# Swaps in a minibinder against an HTH hxlR-type domain-containing protein

The target is an HTH hxlR-type domain-containing protein.

Target sequence: MATPHFHIPQAARDVYSASCPCRLVLDLLADKWSALALGALEAGPVRFGAIKTRLDGISPKVLTAVLRRLEKNELITRTIYPAVPLHVEYELTDLGRDACVPLGSLLSWVEDNVERFPDLP

Starting binder sequence: SPMTGDDLIQELQDAGLSDAQVLLVTTTLLAAVDAEDGDYVLNMYDDTGDIDLAFRLMRDYLRKNGLSADDLRAAAQAAAESEDDDD

Predicted complex (target, then binder):
Amino acid sequence: MATPHFHIPQAARDVYSASCPCRLVLDLLADKWSALALGALEAGPVRFGAIKTRLDGISPKVLTAVLRRLEKNELITRTIYPAVPLHVEYELTDLGRDACVPLGSLLSWVEDNVERFPDLP
Amino acid sequence: SPMTGDDLIQELQDAGLSDAQVLLVTTTLLAAVDAEDGDYVLNMYDDTGDIDLAFRLMRDYLRKNGLSADDLRAAAQAAAESEDDDD
Repeated sequence: MATPHFHIPQAARDVYSASCPCRLVLDLLADKWSALALGALEAGPVRFGAIKTRLDGISPKVLTAVLRRLEKNELITRTIYPAVPLHVEYELTDLGRDACVPLGSLLSWVEDNVERFPDLP
Repeated sequence: SPMTGDDLIQELQDAGLSDAQVLLVTTTLLAAVDAEDGDYVLNMYDDTGDIDLAFRLMRDYLRKNGLSADDLRAAAQAAAESEDDDD
């Protein structure tokens, strides 16, 4: 008689549970500006002003808050260059680069499928 | 009245520090109290190149946070002692 190999996964990690900390990670990554900011950094370090330009429509105050939250969660690092001129660059961490894989797939799907959504404003 | 953060900015300028050096020092001290406000001042300078705007924002945030020149000096001294200890 074959031994059953059904293992009920431990419920410690369940995004459908209101108490799972993974929902906080989902809240962070599902934010439109957070996802776009991470995508903007995929090719390497980028200056703040260049991120802002690429994320058309974002205010510098909102972008600063988004980048601070991503940095606090160790998805990006911030480097201040005190040379002339003084400037700021952001770069993905290894964790941020890992997160860009599924997020990049989502962003590509949106670009490829936008025409399938009628009556966009 | 107590020496303000505005007085510290002027003192650093009078000491011959460049605008970029003054901005970097003061935003570093502001970031010790409110990291997002400190980030925003430098980010606005990066985005616009407008040093006068950056200093206006800096002065507003120092006043908002109640930071005196003595508070800023204490933070700068603590940072300098930490760097020396790393040697």

Every structure here, and every gain, loss or tie, is a computed estimate rather than a measurement.

## Y40L and M44F

What happens when the binder's Y40 becomes leucine and its M44 becomes phenylalanine?

Result: The Y40L, M44F mutant ranks lower than the starting design, which remains the incumbent. Both positions lie in helix 3. L40 still rests against the target's P60, K61 and T64, but F44 loses the contact that methionine makes with P60. Target K61 also loses its salt bridge to binder D37 and its hydrogen bond to binder Y61. Either swap could be responsible.

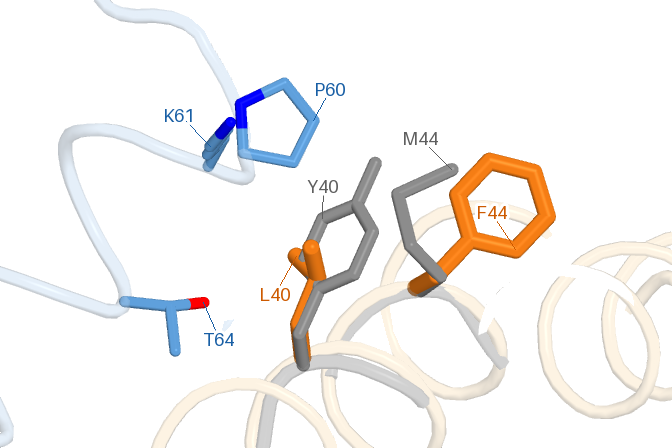
Y40L and M44F beside target P60, K61 and T64, with old side chains in gray, new ones in orange and target residues in blue. These views use one predicted model apiece and draw its polar contacts as dashes; the discussion ignores those that don't recur across predictions.

## Y40R

How does arginine fare at binder position 40?

Result: Predicted binding is far weaker with Y40R, and the swap is dropped. Arginine still touches target K61 and T64 but gives up P60, and it sets a positive charge beside that of K61. The links from binder D37 and Y61 to that lysine disappear, as does the backbone hydrogen bond from binder D39 to target R78. Charge repulsion and the loss of a flat ring probably both contribute.

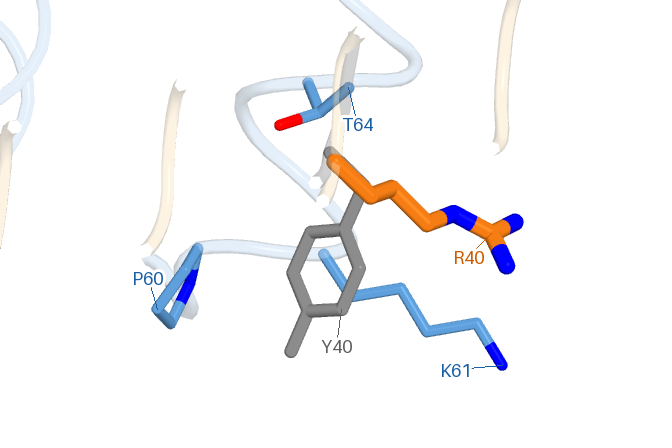
Y40R with target P60, K61 and T64.

## Y40N and D46G

What if helix 3 takes asparagine at position 40 and glycine at 46?

Result: Y40N with D46G comes out far behind in the prediction, so the incumbent stays. N40 hydrogen-bonds to target T64 but no longer covers P60 or K61. Binder D46 ordinarily forms a salt bridge with target R47, lies against F48 and H87, and hydrogen-bonds to the backbone of G49 and V88. Glycine, with no side chain, only grazes target L86 and H87. The neighboring binder D47 also loses its packing against target F48 and K52. Two sets of contacts are stripped together, so their costs cannot be separated.

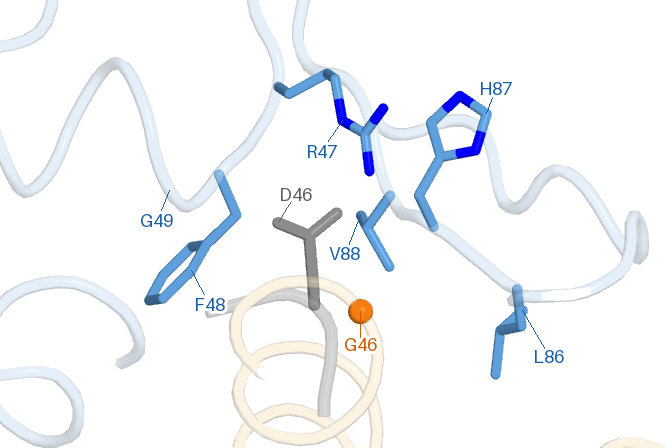
D46G with target R47, F48, G49, L86, H87 and V88.

## A20D and Y40G

How does the binder respond to aspartate at position 20, in helix 2, together with glycine at 40?

Result: The A20D, Y40G mutant ranks far lower and is set aside. In the incumbent, A20 just brushes target L86, while Y40 covers target P60, K61 and T64. The mutant cannot be placed reliably on the target, so its contacts are unknown. Glycine removes the ring and tends to destabilize helices, which is a plausible cause, though A20D may share the blame.

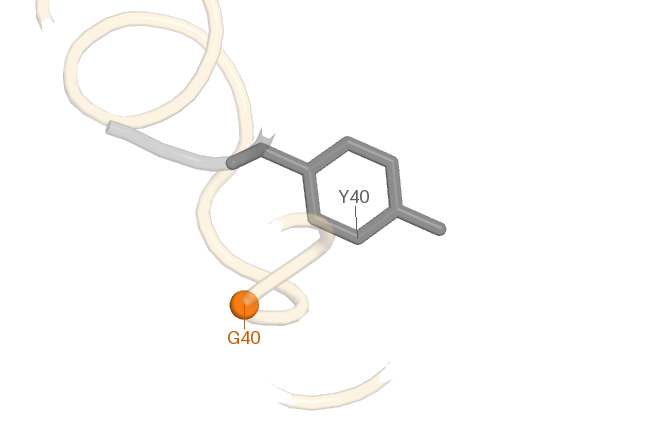
Y40G, with the old binder laid onto the new pose and no target residue near enough to draw.

## Y45W

What does a larger aromatic ring do at position 45 of the binder's helix 3?

Result: Y45W is expected to reduce affinity, and tyrosine stays. Both rings lean on target L86. The difference appears next door, where binder D46 loses its contact with target F48 and its hydrogen bond to the backbone of target G49. The bulkier indole may nudge that aspartate out of position.

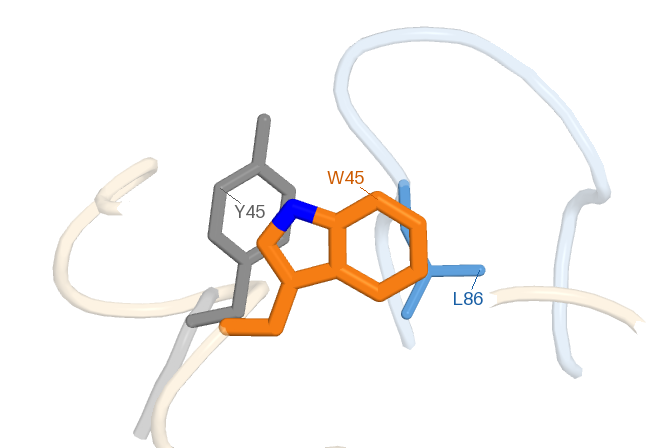
Y45W with target L86.

## A20E

What comes of putting glutamate at position 20 in helix 2?

Result: Predicted affinity is higher with A20E, and this mutant becomes the incumbent. Where alanine hardly reaches target L86, glutamate lies against both P85 and L86 and hydrogen-bonds to the L86 backbone. Its length seems to suit this target loop: the methylene groups can meet nonpolar side chains while the carboxylate accepts a hydrogen bond. The earlier A20D came paired with Y40G, so it offers no fair comparison of the two acids.

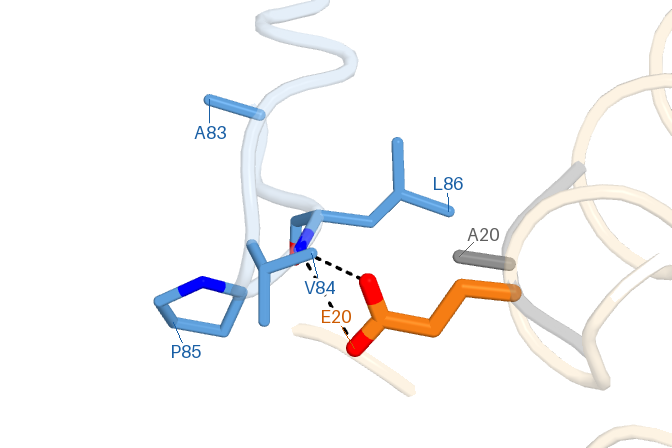
A20E with target A83, V84, P85 and L86.

## L23Y and D46T

How do tyrosine at position 23 in helix 2 and threonine at 46 in helix 3 affect the design?

Result: L23Y with D46T ranks far below the incumbent, and neither swap is kept. Before the change, L23 only skims target L86, whereas D46 bonds to target R47 and the backbone of G49 and V88. The mutant's modelled placement is too uncertain for its contacts to be read. Uncharged threonine cannot replace the salt bridge, which may explain the drop, but the larger residue at 23 could matter too.

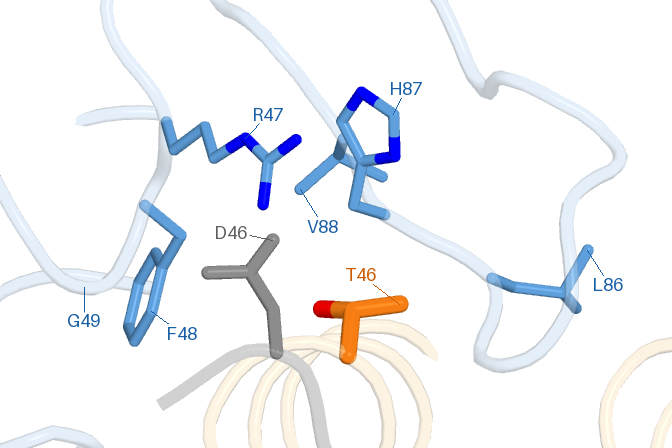
D46T with target R47, F48, G49, L86, H87 and V88.

## D7E

Does it matter if the acidic side chain at position 7, in helix 1, grows by a carbon?

Result: D7E leaves predicted binding about the same, and the incumbent is retained. Neither residue makes lasting contact with the target, and the charge is unchanged.

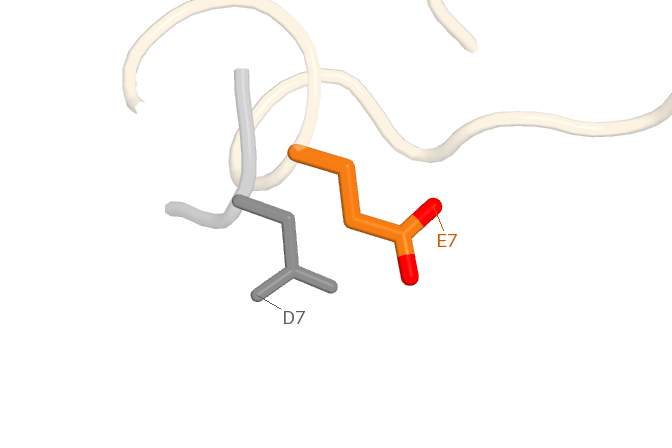
D7E, with no target residue close enough to show.

## A35K and Y40F

What happens when helix 3 receives lysine at position 35 and phenylalanine at 40?

Result: The A35K, Y40F mutant comes out ahead in the prediction, and both swaps join A20E in the incumbent. K35 keeps alanine's contact with target R68 and adds a salt bridge to target E71, although it also sits near the positive charges of target R68 and R78. F40 covers target P60, K61 and T64 as tyrosine does, suggesting that the hydroxyl is dispensable. The new salt bridge is an appealing explanation, but this mutant does not isolate it.

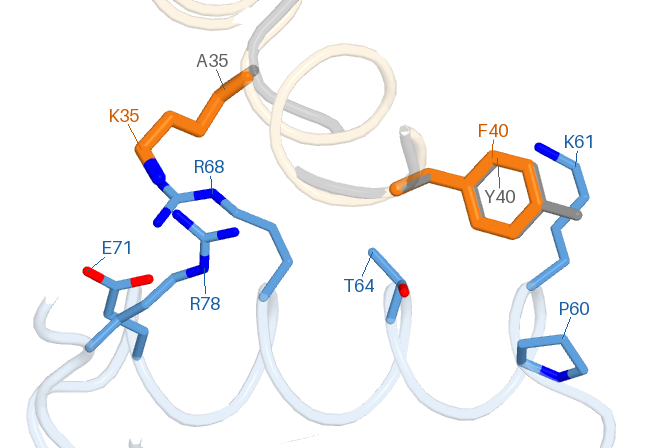
Y40F and A35K with target P60, K61, T64, R68, E71 and R78.

## S82A

What is the effect of alanine in place of S82 in the binder's helix 5?

Result: S82A ranks about level with the incumbent and is not adopted. Alanine generally favors helices more than serine does, but neither residue engages the target steadily here.

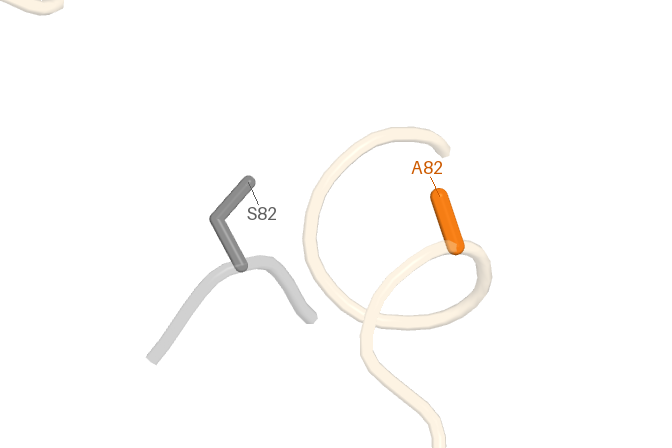
S82A, with the old binder overlaid on the new pose and no target residue within drawing range.

## D60K

How does a charge reversal at position 60, in helix 4, play out?

Result: Predicted affinity is essentially unchanged by D60K, so aspartate stays. Neither side chain has a stable partner on the target, which probably explains why the sign of the charge matters so little.

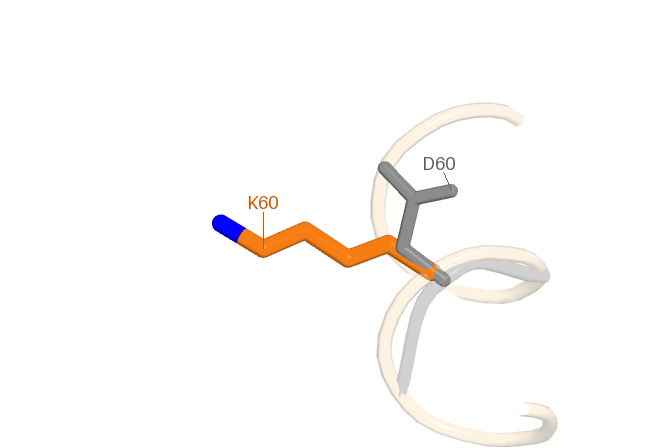
D60K, with no target residue near enough to appear.

## D39V

What if valine replaces D39 in the binder's helix 3?

Result: D39V makes predicted binding much weaker and is discarded. Aspartate holds target R78 through a salt bridge and a backbone hydrogen bond, despite lying near the like charge of target E71. Valine still touches R78 but makes neither bond. The losses spread along the binder helix: N43 no longer hydrogen-bonds to target R78, K35 comes away from target R68, and E36 from target A65. D39 therefore appears to anchor this stretch of the helix.

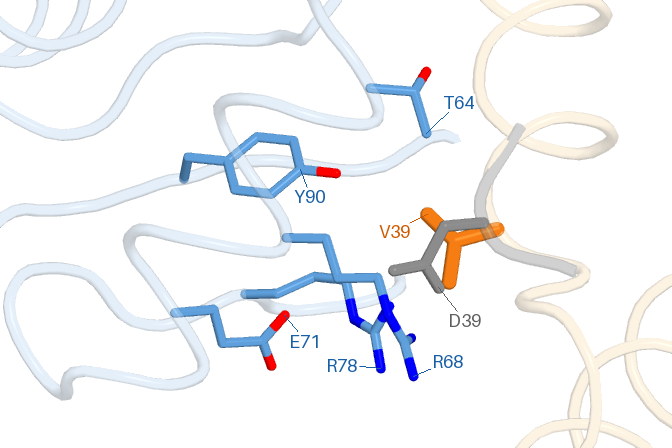
D39V with target T64, R68, E71, R78 and Y90.

## T26A

Does trimming the binder's T26 to alanine, in helix 2, make a difference?

Result: T26A roughly ties with the incumbent, which stays in place. Position 26 has no persistent contact with the target in either form. The hydrogen bond from binder Y61 to target K61 disappears, suggesting that this bond alone counts for little.

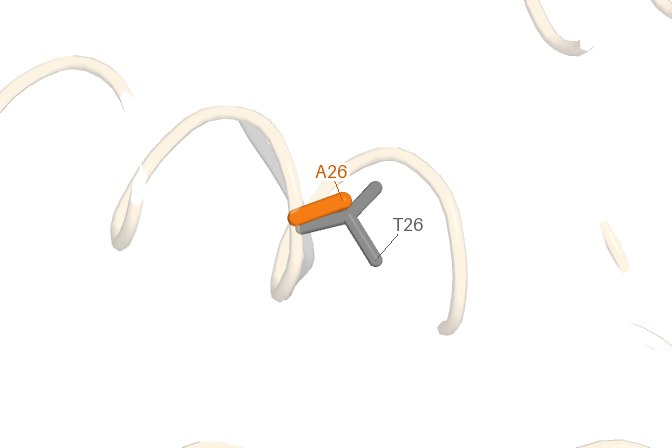
T26A, with no target residue close enough to draw.

## Y45L

How does leucine compare with tyrosine at binder position 45?

Result: Y45L comes out behind in the prediction, and tyrosine is kept. In this incumbent Y45 makes only glancing contact with target L86, as does leucine. Elsewhere, binder L24 loses touch with target L86, and binder L42 with target V88. Since tryptophan also disturbs nearby contacts, tyrosine may have the shape that best supports its neighbors.

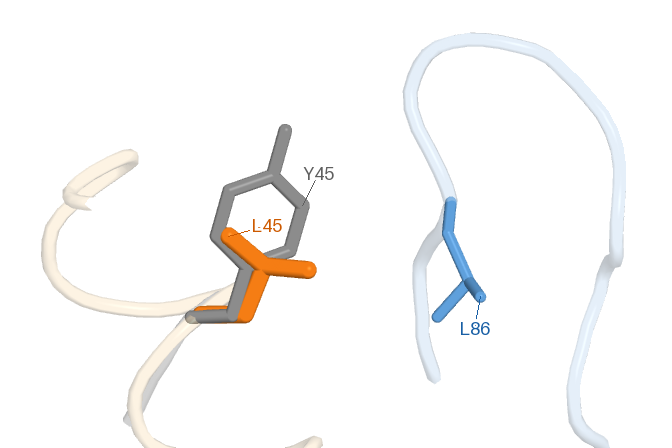
Y45L with target L86.

## T27S

What follows from exchanging T27 for serine in the binder's helix 2?

Result: T27S is expected to have little effect on affinity and is not carried forward. The swap removes a methyl group at a position with no steady hold on the target before or after.

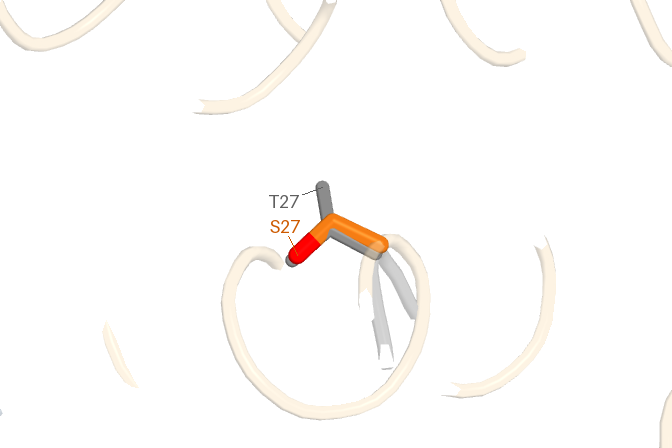
T27S, with no target residue in drawing range.

## Q13K and Q77R

What do positive charges do at position 13 in helix 1 and position 77 in helix 5?

Result: The Q13K, Q77R mutant ranks about the same as the incumbent, so both glutamines remain. Neither the old nor the new side chains settle against the target, so the added charges are presumably too remote to matter.

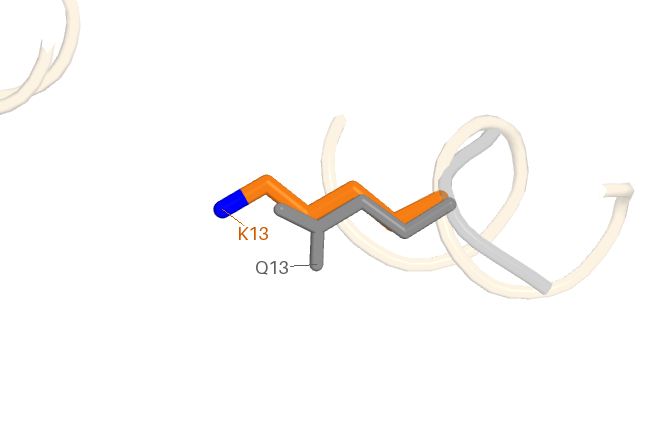
Q13K, with no target residue near enough to show.

## F40Y and L67V

What happens if binder position 40 returns to tyrosine while L67, in a binder loop, becomes valine?

Result: Predicted binding holds about steady with F40Y and L67V, and the incumbent is unchanged. Either ring covers target P60, K61 and T64, and position 67 has no regular target contact. Binder Y61 again loses its hydrogen bond to target K61 without evident cost. The near tie points to A35K as the likelier source of the earlier paired gain, although L67V keeps this from being a clean test.

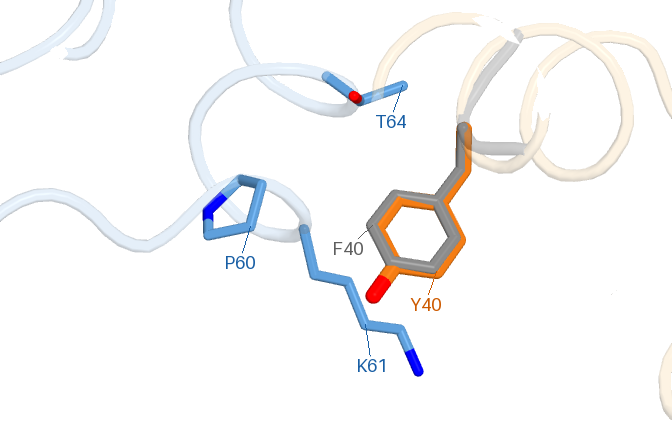
F40Y with target P60, K61 and T64.

## L24V and K35W

How does the design fare with valine at position 24 in helix 2 and tryptophan at 35 in helix 3?

Result: Predicted affinity is far lower with L24V and K35W, and both are rejected. V24 still meets target L86 and W35 still lies against target R68, but the salt bridge to target E71 is gone. Binder E20 slips off target P85, and binder E36 off target A65. Binder D39 gains a salt bridge to target R68 while losing its backbone hydrogen bond to target R78. Contacts change on both helices, and neither swap can be singled out.

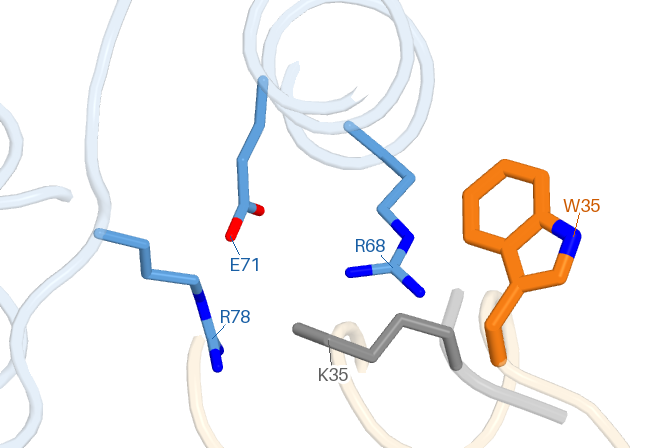
K35W with target R68, E71 and R78.

## The resulting design

The best design carries A20E, A35K and Y40F. It ranks far higher than the starting binder, and its interface is predicted with confidence.

Final binder sequence: SPMTGDDLIQELQDAGLSDEQVLLVTTTLLAAVDKEDGDFVLNMYDDTGDIDLAFRLMRDYLRKNGLSADDLRAAAQAAAESEDDDD

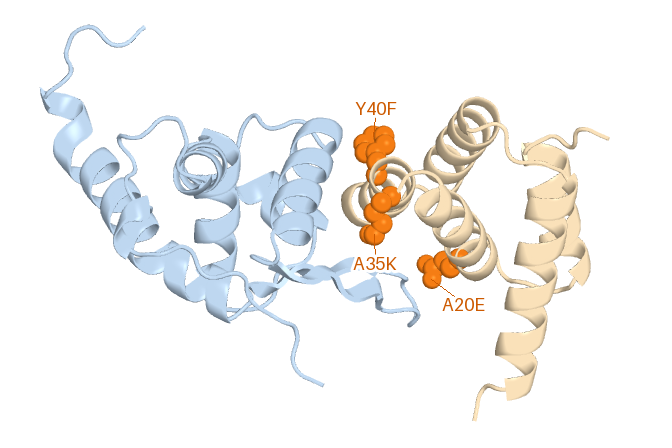
The whole final complex, with the target in pale blue, the binder in pale orange and the side chains changed by A20E, A35K and Y40F as orange spheres.

## What does this target want from a binder?

The predictions favor an interface carried by binder helix 3, with acids facing the target's basic residues. D39 pairs with target R78, D46 with target R47 and nearby backbone, and D47 with target K52. The evidence is clearest for D39, since D46 is changed only in paired swaps and D47 is untested. Binder N43, also untested, hydrogen-bonds to target T64, R78 and Y90.

On the same helix, they favor phenylalanine or tyrosine at position 40, over target P60, K61 and T64, and tyrosine at 45. Lysine at 35, within reach of target E71, is probably helpful. From helix 2, glutamate at 20 is favored against the target's P85 and L86, with binder L23 and L24 adding nonpolar contact to L86.

The predictions argue against arginine at binder position 40, valine in place of the acid at 39, and tryptophan or leucine at 45. Paired swaps also caution against smaller nonaromatic residues at 40, removal of the carboxylate at 46, and tryptophan at 35 together with valine at 24. The swaps tried at binder positions without steady target contact leave predicted affinity about where it is.